A helical minibinder against ribosome-binding factor A

The starting design is an 84-residue helical minibinder that sits against ribosome-binding factor A from Candidatus Izimaplasma, mainly through its first and third helices. Every structure here is computed, and every verdict on binding comes from a prediction rather than a measurement.

Target sequence: MSRIDHLQTSILRALTNIYRRDVKDDAIGFMTITEVRLTNDYSYLTIYYTILGADNKRAAAGKALERSSRFVRSRLAQTVKMRKVPNLLFKYDESLDHGNLITEGLKKVLTEDE

Starting binder: SEVEEIRRKFIELLRMIVALSQEKLRRKVEKHPHIFRVFIMKLGNFIFYLRENGKMTEELERALEEFARKNPALARELARAVNQ

Computed backbone of the complex, before any changes:
């Protein structure tokens, strides 16, 4: 596993705990970070996320992530050793089609026969 | 409520996983690793929330116990996701 891969694993764990314990913004809802990608020069950290709940909560969750971004960035810098503290970019994880589709997509996988 | 609806959906999914033979489940995890990974991450976050807010139920606890008994590898992944 590369140095960047190890760092991305540590960052994902740290961010998950920051959102669980330190961020008190109900508009974020049941947000799950699925992946983080750090650029090789440490300038940008893309945080991929999804939410549980109705599709109409995506816009509010996105805005809440943006308004808490400075606080989260500061807390991340205190938690993970990095040469440079990246700017945070939030991107909804569309790879699961919709925010609720993990439950419906998994249900299809579990019921499909070979 | 939203919490109750989410809890019900997770109980249903846990029971569906338990109903599969270990061999069938293993093949599905191998074929669809990303879906199972994200399911475990979402469930882990939800369990953490429920415990922090005193909203765990006996029904979910029993579903989790049965899931863990039959699927120890996935249960270990779930435990890590809860305790990140």
């Amino acid at each position: 596993m590369s140095r960047i891969d190890h760092l991305q694993t540590s960052i994902l764990r740290a961010l998950t705990n920051i959102y669980r314990r330190d961020v008190k913004d109900d508009a974020i809802g049941f947000m799950t970070i699925t992946e983080v990608r750090l650029t090789n020069d440490y300038s940008y950290l893309t945080i991929y996320y999804t939410i549980l709940g109705a599709d109409n909560k995506r816009a509010a969750a996105g805005k809440a992530l943006e308004r808490s971004s400075r606080f989260v960035r500061s807390r991340l810098a205190q938690t993970v050793k990095m040469r440079k503290v990246p700017n945070l970019l939030f991107k909804y994880d569309e790879s699961l089609d919709h925010g609720n589709l993990i439950t419906e997509g998994l249900k299809k996988v579990l019921t499909e026969d070979e | 409520s939203e919490v109750e609806e989410i809890r019900r959906k997770f109980i249903e999914l846990l029971r569906m996983i338990v109903a599969l033979s270990q061999e069938k489940l293993r093949r599905k995890v191998e074929k669809h690793p990303h879906i199972f990974r994200v399911f475990i991450m979402k469930l882990g976050n939800f369990i953490f929330y429920l415990r922090e807010n005193g909203k765990m139920t006996e029904e979910l606890e029993r579903a989790l116990e049965e899931f863990a008994r039959k699927n120890p590898a996935l249960a270990r992944e779930l435990a890590r996701a809860v305790n990140q």

The binder's first helix runs from the target's F30 and L52 to a target helix carrying L106, K107 and L110. Its third helix crosses the target's strand residues T32 and T34 and reaches R20, which also hydrogen bonds to the backbone near the binder's end. Each mutant is compared with the best design so far, called the reference.

The mutant with F to I at position 10 and F to D at position 48 has far lower predicted affinity than the reference. In the first helix, F10 rests on the target's L52, whereas I10 only grazes T103. In the third, D48 gains a salt bridge to the target's R20 but gives up the ring's contact with R21. The new charge pair apparently cannot make up for the lost aromatic surface, though neither mutation is tested alone. Both are dropped.

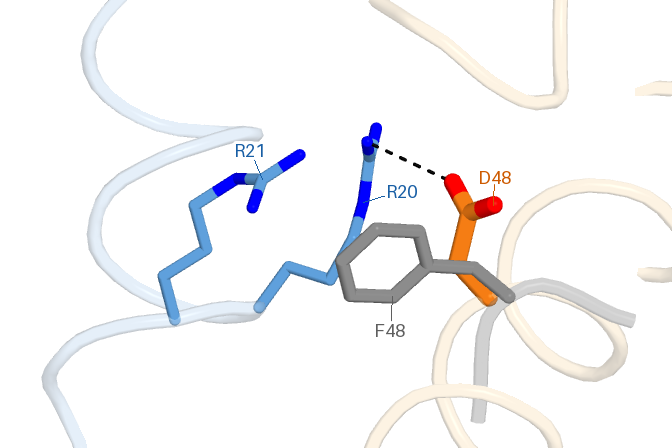
F to D at position 48 beside the target's R20 and R21, with the old side chain gray, the new one orange and target residues blue. These views use one predicted model apiece and draw its polar contacts as dashes; only those that persist from model to model count as bonds in the text.

Summary for V to A at position 3, L to Y at position 13 and I to L at position 35: a predicted improvement. Y13 keeps the leucine's contacts with the target's T103, L106 and K107 and adds a hydrogen bond to the T103 backbone. A3 has less contact with the target's F30, and L35 keeps the same partners. The hydrogen bond is a plausible contributor, but the credit cannot be divided. All three mutations enter the reference.

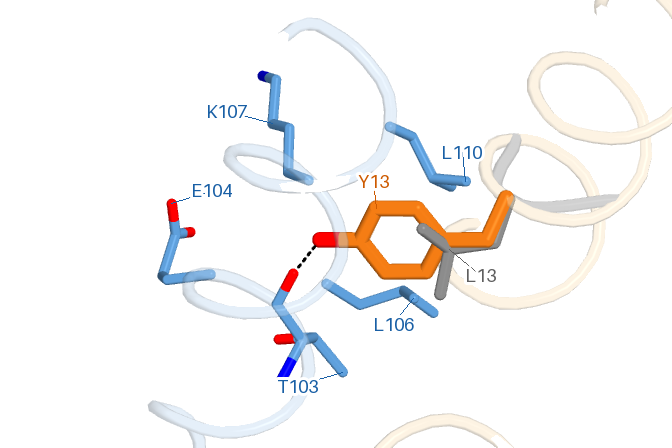
L to Y at position 13, with the target's T103, L106 and K107.

Here E to Y at position 2 and K to N at position 9 lower predicted binding. Y2 lies against the target's F30, G53 and K57 and hydrogen bonds to the L52 backbone, but forfeits the salt bridge to K57. N9 loses the lysine's faint touch on the target's T103. The charged side chains may be worth more than the added contacts, and the reference stands.

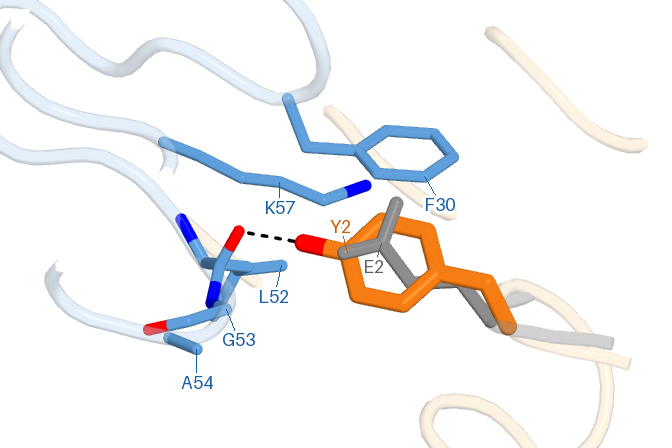
E to Y at position 2, with the target's F30, L52, G53 and K57.

The mutant with F to T at position 46 has far lower modelled affinity. Both side chains reach from the third helix to the target's F30, so the list of partners does not explain the drop. A likely reading is that a small, polar threonine fills this hydrophobic spot much less well than a phenyl ring. F46 stays.

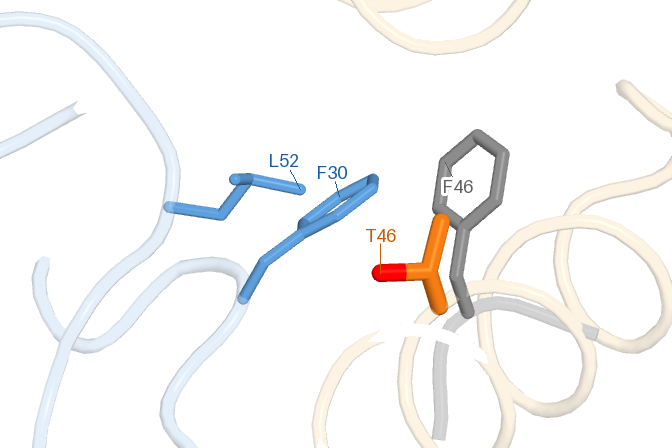
F to T at position 46, with the target's F30 and L52.

Summary for H to R at position 34 and N to D at position 45: an improvement in computed binding. At the start of the third helix, R34 keeps the hydrogen bond to the target's S95 and trades contact with L96 for salt bridges to E35 and D93. Further along, D45 turns a hydrogen bond with the target's R20 into a salt bridge while still bonding to T32. Each puts a charge opposite a complementary one, so either or both could be responsible. Both are carried forward.

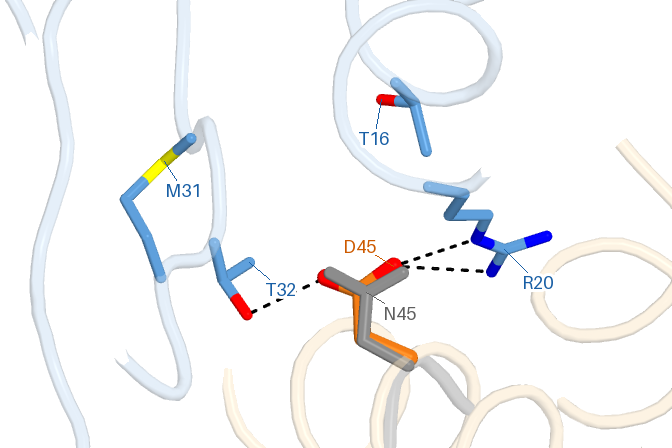
N to D at position 45, with the target's R20 and T32.

Here K to A at position 42 raises predicted binding. The lysine lies among the target's T32, L52 and I102 with no salt bridge to offset its charge. Alanine still touches T32 and L52, and the binder's M41 and Q84 gain contact with the target's L12 and R13, respectively. Removing a bulky, charged group from a largely nonpolar spot probably lets the third helix settle better. A42 joins the reference.

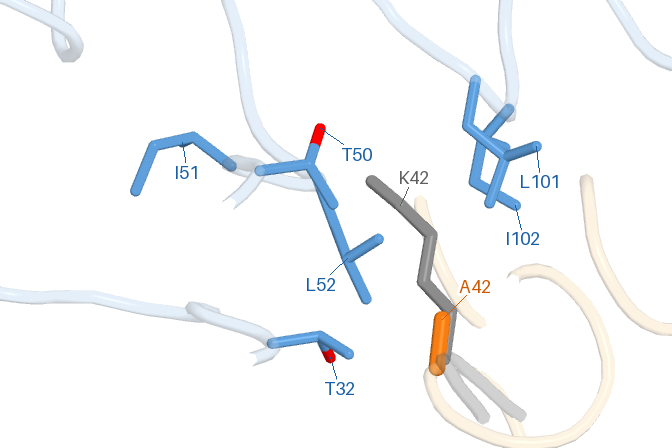
K to A at position 42, with the target's T32, L52 and I102.

The mutant with A to Y at position 81 has similar predicted affinity to the reference. This fifth-helix residue bonds to the target's R20 through its backbone, which tyrosine does too. The ring adds contact with the target's T16, but the binder's Q84 loses its own, and M41 and A42 also shed contacts. The changes seem to cancel, and A81 remains.

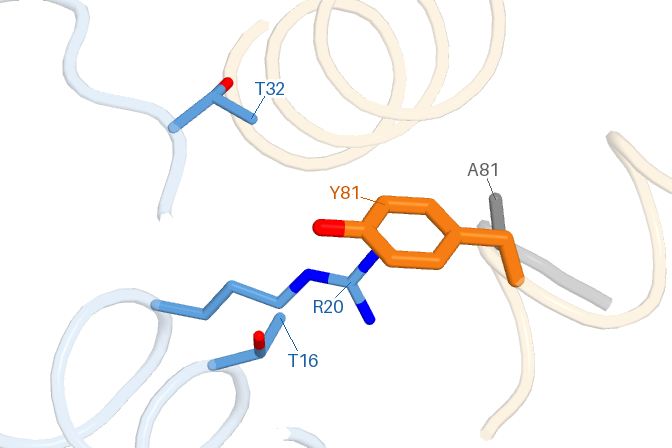
A to Y at position 81, with the target's T16, R20 and T32.

Summary for D to T at position 45 and Q to H at position 84: a large predicted setback. T45 still touches the target's R20, but without the salt bridge or the hydrogen bond to T32. H84, at the binder's tip, reproduces the glutamine's contacts with the target's R13, T16 and N17. That makes position 45 the likelier cause. Neither mutation is kept.

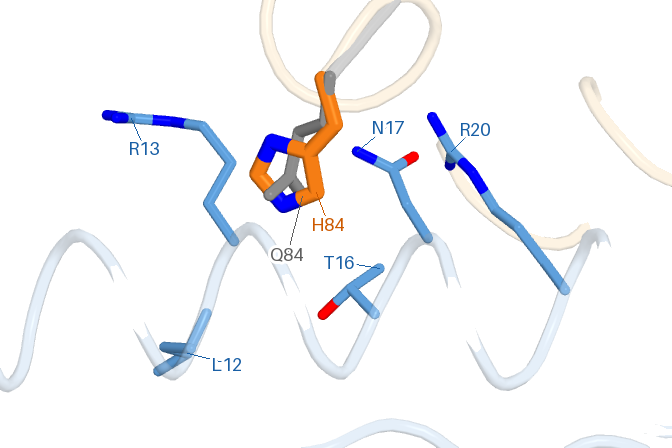
Q to H at position 84, with the target's R13, T16 and N17.

Here E to Q at position 2 keeps predicted binding steady. In the current reference, E2 leans on the target's F30, G53 and K57 but no longer forms a salt bridge, which may be why its charge is dispensable. Q2 touches only F30, and the reference is unchanged.

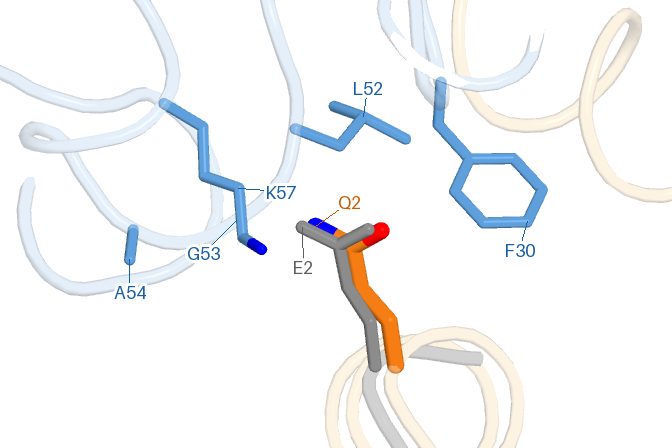
E to Q at position 2, with the target's F30, G53 and K57.

The mutant with A to V at position 3, K to E at position 9 and Y to L at position 13 has similar computed affinity. V3 touches the target's F30 as alanine does, and E9 exchanges packing against the target's I102 and T103 for a hydrogen bond to T103. L13 keeps hold of the target's L106 and K107 but loses the tyrosine's backbone hydrogen bond, which by now goes to I102. That bond is either minor or compensated here. The mutant is set aside.

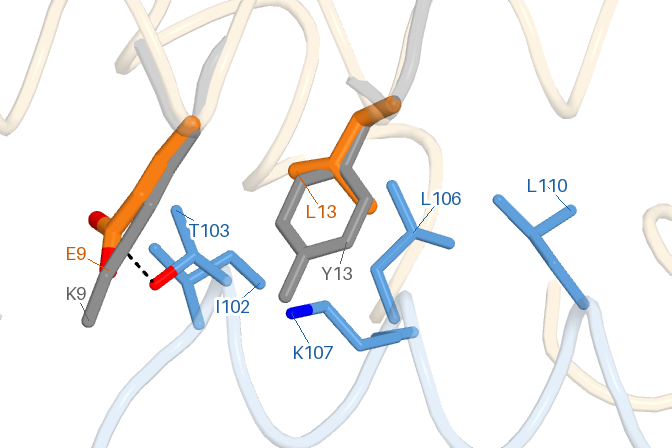
Y to L at position 13 and K to E at position 9, with the target's I102, T103, L106 and K107.

Summary for F to K at position 10 and Y to F at position 49: a setback for modelled binding. F10 nestles against the target's L52 and I102, while K10 hardly reaches L52 and brings a charge to a greasy patch. F49 preserves the tyrosine's contact with the target's F30, so suspicion falls mainly on position 10. Both mutations are discarded.

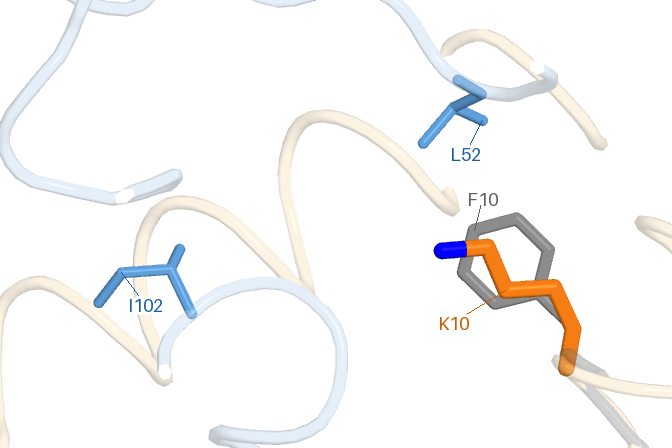
F to K at position 10, with the target's L52 and I102.

Here E to L at position 2, Y to L at position 13 and R to Y at position 34 leave expected binding about level. L2 touches only the target's F30, and L13 again lies along the target helix without a hydrogen bond. Y34 loses the salt bridges but hydrogen bonds to the target's T34 and D93 and rests on L96. This suggests that the site can accept a neutral hydrogen-bonding partner too. The reference holds.

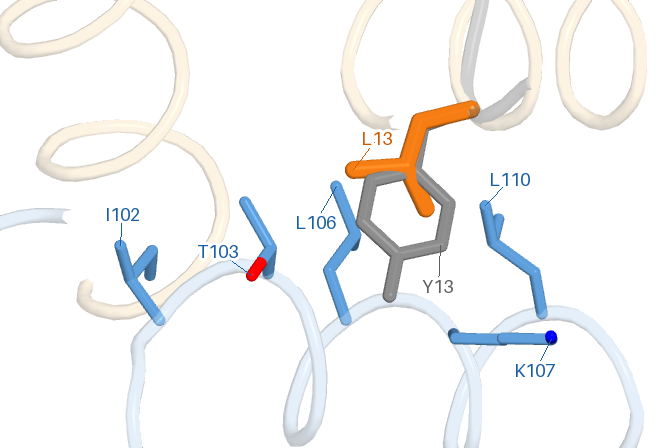
Y to L at position 13, with the target's T103, L106 and K107.

The mutant with L to I at position 35 has similar predicted affinity. Both isomers meet the target's L101, L106 and V109, and isoleucine adds G105. This hydrophobic face appears indifferent to where the side chain branches, and L35 stays.

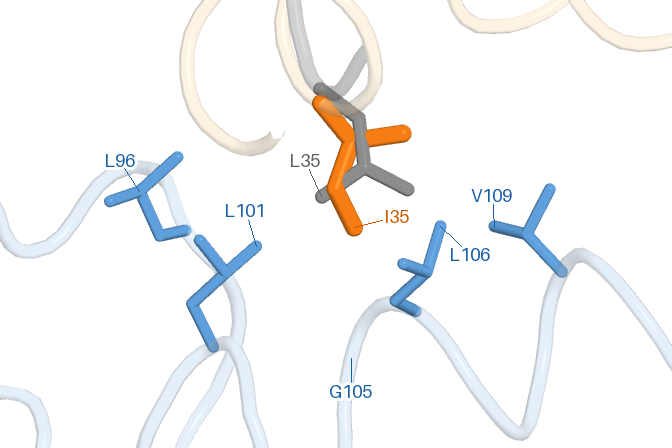
L to I at position 35, with the target's L101, G105, L106 and V109.

Summary for I to L at position 17: a neutral change in predicted binding. Either side chain reaches from the first helix to the target's L110, presumably offering much the same nonpolar surface. I17 is retained.

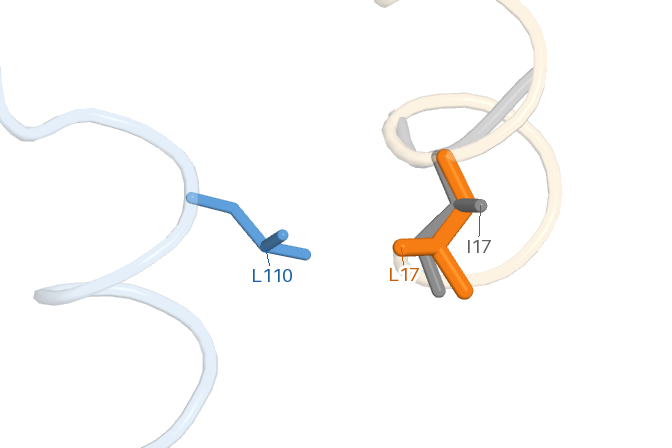
I to L at position 17, with the target's L110.

Here E to R at position 2, I to S at position 6 and K to R at position 28 lower computed binding. R2 bonds to the backbone of the target's D26 but puts a positive charge near K57. S6 retains little of the isoleucine's contact with the target's F30 and L52. In the second helix, R28 keeps the lysine's bonds to the target's V109, E112 and E114 while leaving L110. Repulsion and lost hydrophobic cover are both plausible causes, and none of the mutations is adopted.

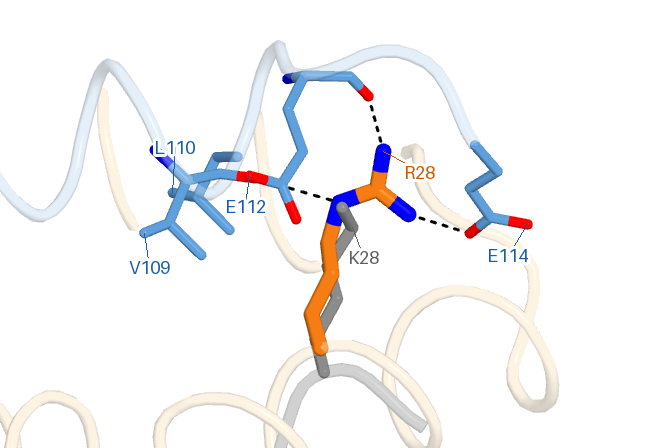
K to R at position 28, with the target's V109, L110, E112 and E114.

The mutant with G to D at position 44, D to V at position 45 and N to H at position 83 has far lower predicted affinity. D44 takes over the salt bridge to the target's R20, but V45 cannot hydrogen bond to T32, and H83 makes no lasting contact. The backbones of the binder's A81 and V82 also let go of R20. An acid one position over seems unable to replace this network, so the reference stands.

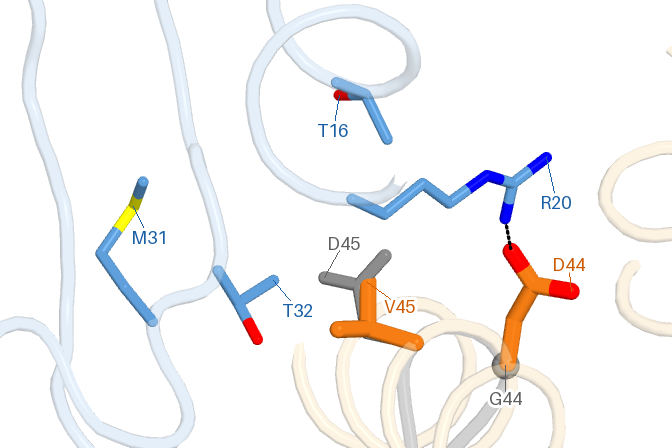
D to V at position 45 and G to D at position 44, with the target's T16, R20, M31 and T32.

Summary for A to V at position 3, Y to I at position 13 and V to I at position 38: a neutral change in modelled binding. V3 still meets the target's F30. I13 lacks the tyrosine's hydrogen bond but covers the target's T103, L106 and K107, while I38 keeps the target's T34 and L96 and extends to I102. These positions appear to tolerate hydrophobic swaps, though none is carried forward.

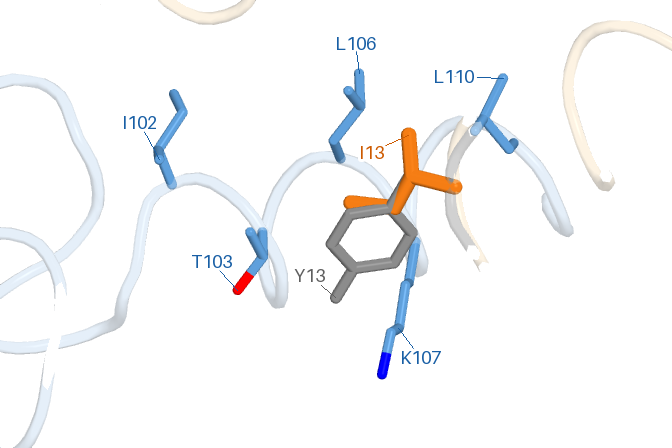
Y to I at position 13, with the target's I102, T103, L106 and K107.

Here D to E at position 45 and N to Q at position 83 lower predicted binding. E45 keeps the salt bridge to the target's R20, but its hydrogen bond to T32 gives way to simple contact. Q83, like the asparagine, only skims R20. Glutamate's extra carbon probably spoils the geometry that lets aspartate serve both partners. The mutant is dropped.

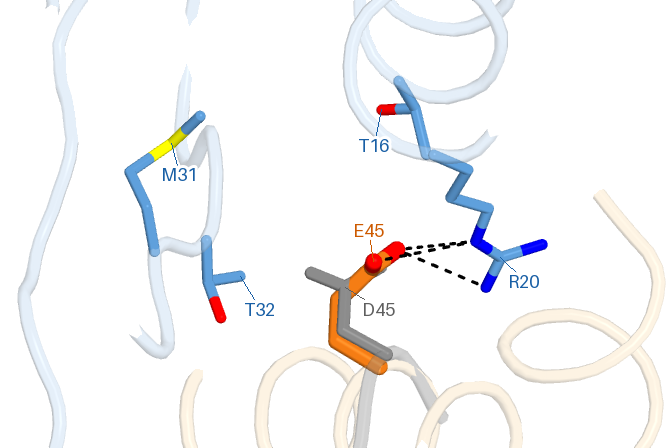
D to E at position 45, with the target's R20 and T32.

The mutant with K to Q at position 9 has similar expected affinity. Q9 stays against the target's I102 and loses T103. The lysine forms no salt bridge in the reference, so its charge probably contributes little. K9 remains.

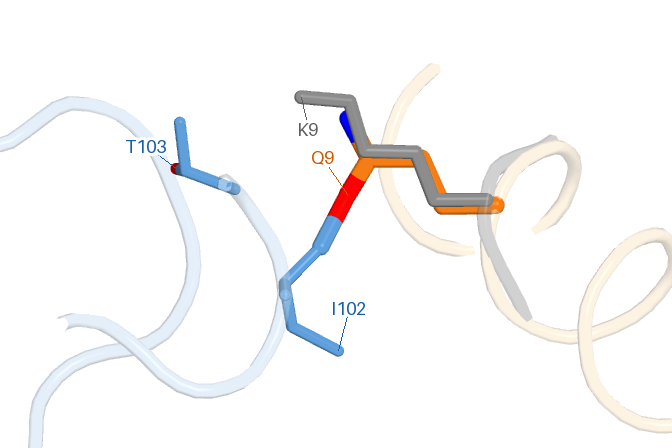
K to Q at position 9, with the target's I102 and T103.

The best design overall carries A3, Y13, R34, L35, A42 and D45. It is predicted to bind far better than the start, and its interface is modelled with confidence.

Final binder: SEAEEIRRKFIEYLRMIVALSQEKLRRKVEKHPRLFRVFIMALGDFIFYLRENGKMTEELERALEEFARKNPALARELARAVNQ

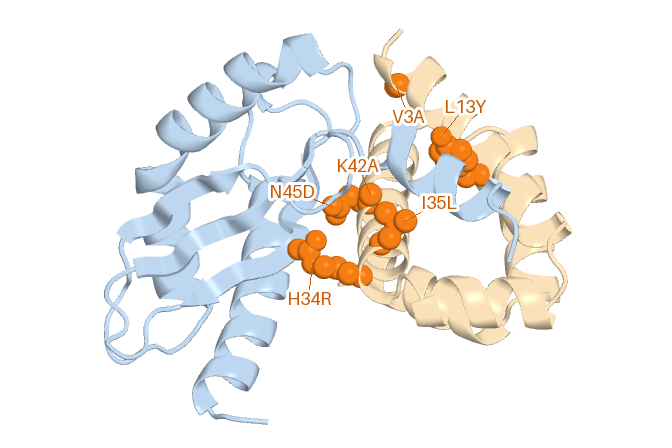
The whole final complex, with the target pale blue, the binder pale orange and the side chains that differ from the start as orange spheres.

Against this target, the predictions favor a hydrophobic interface with a few well-placed charges. On the binder, they favor phenylalanine at position 46 against the target's F30, and probably bulky nonpolar residues at positions 6 and 10 against its L52. Aspartate is preferred at position 45, where it engages both R20 and T32 of the target, and alanine is preferred to lysine at position 42. Arginine at position 34 suits the target's E35 and D93, although tyrosine appears tolerated. Binder positions 13, 17 and 35 accept several hydrophobic shapes along the target helix bearing L106 and L110.

The predictions argue against small polar or charged side chains on the target's F30 and L52 patch, and against lengthening, moving or removing the acid at binder position 45. More tentatively, since these mutations come only in combination, they also disfavor a positive charge near the target's K57 and the loss of the binder's ring at position 48.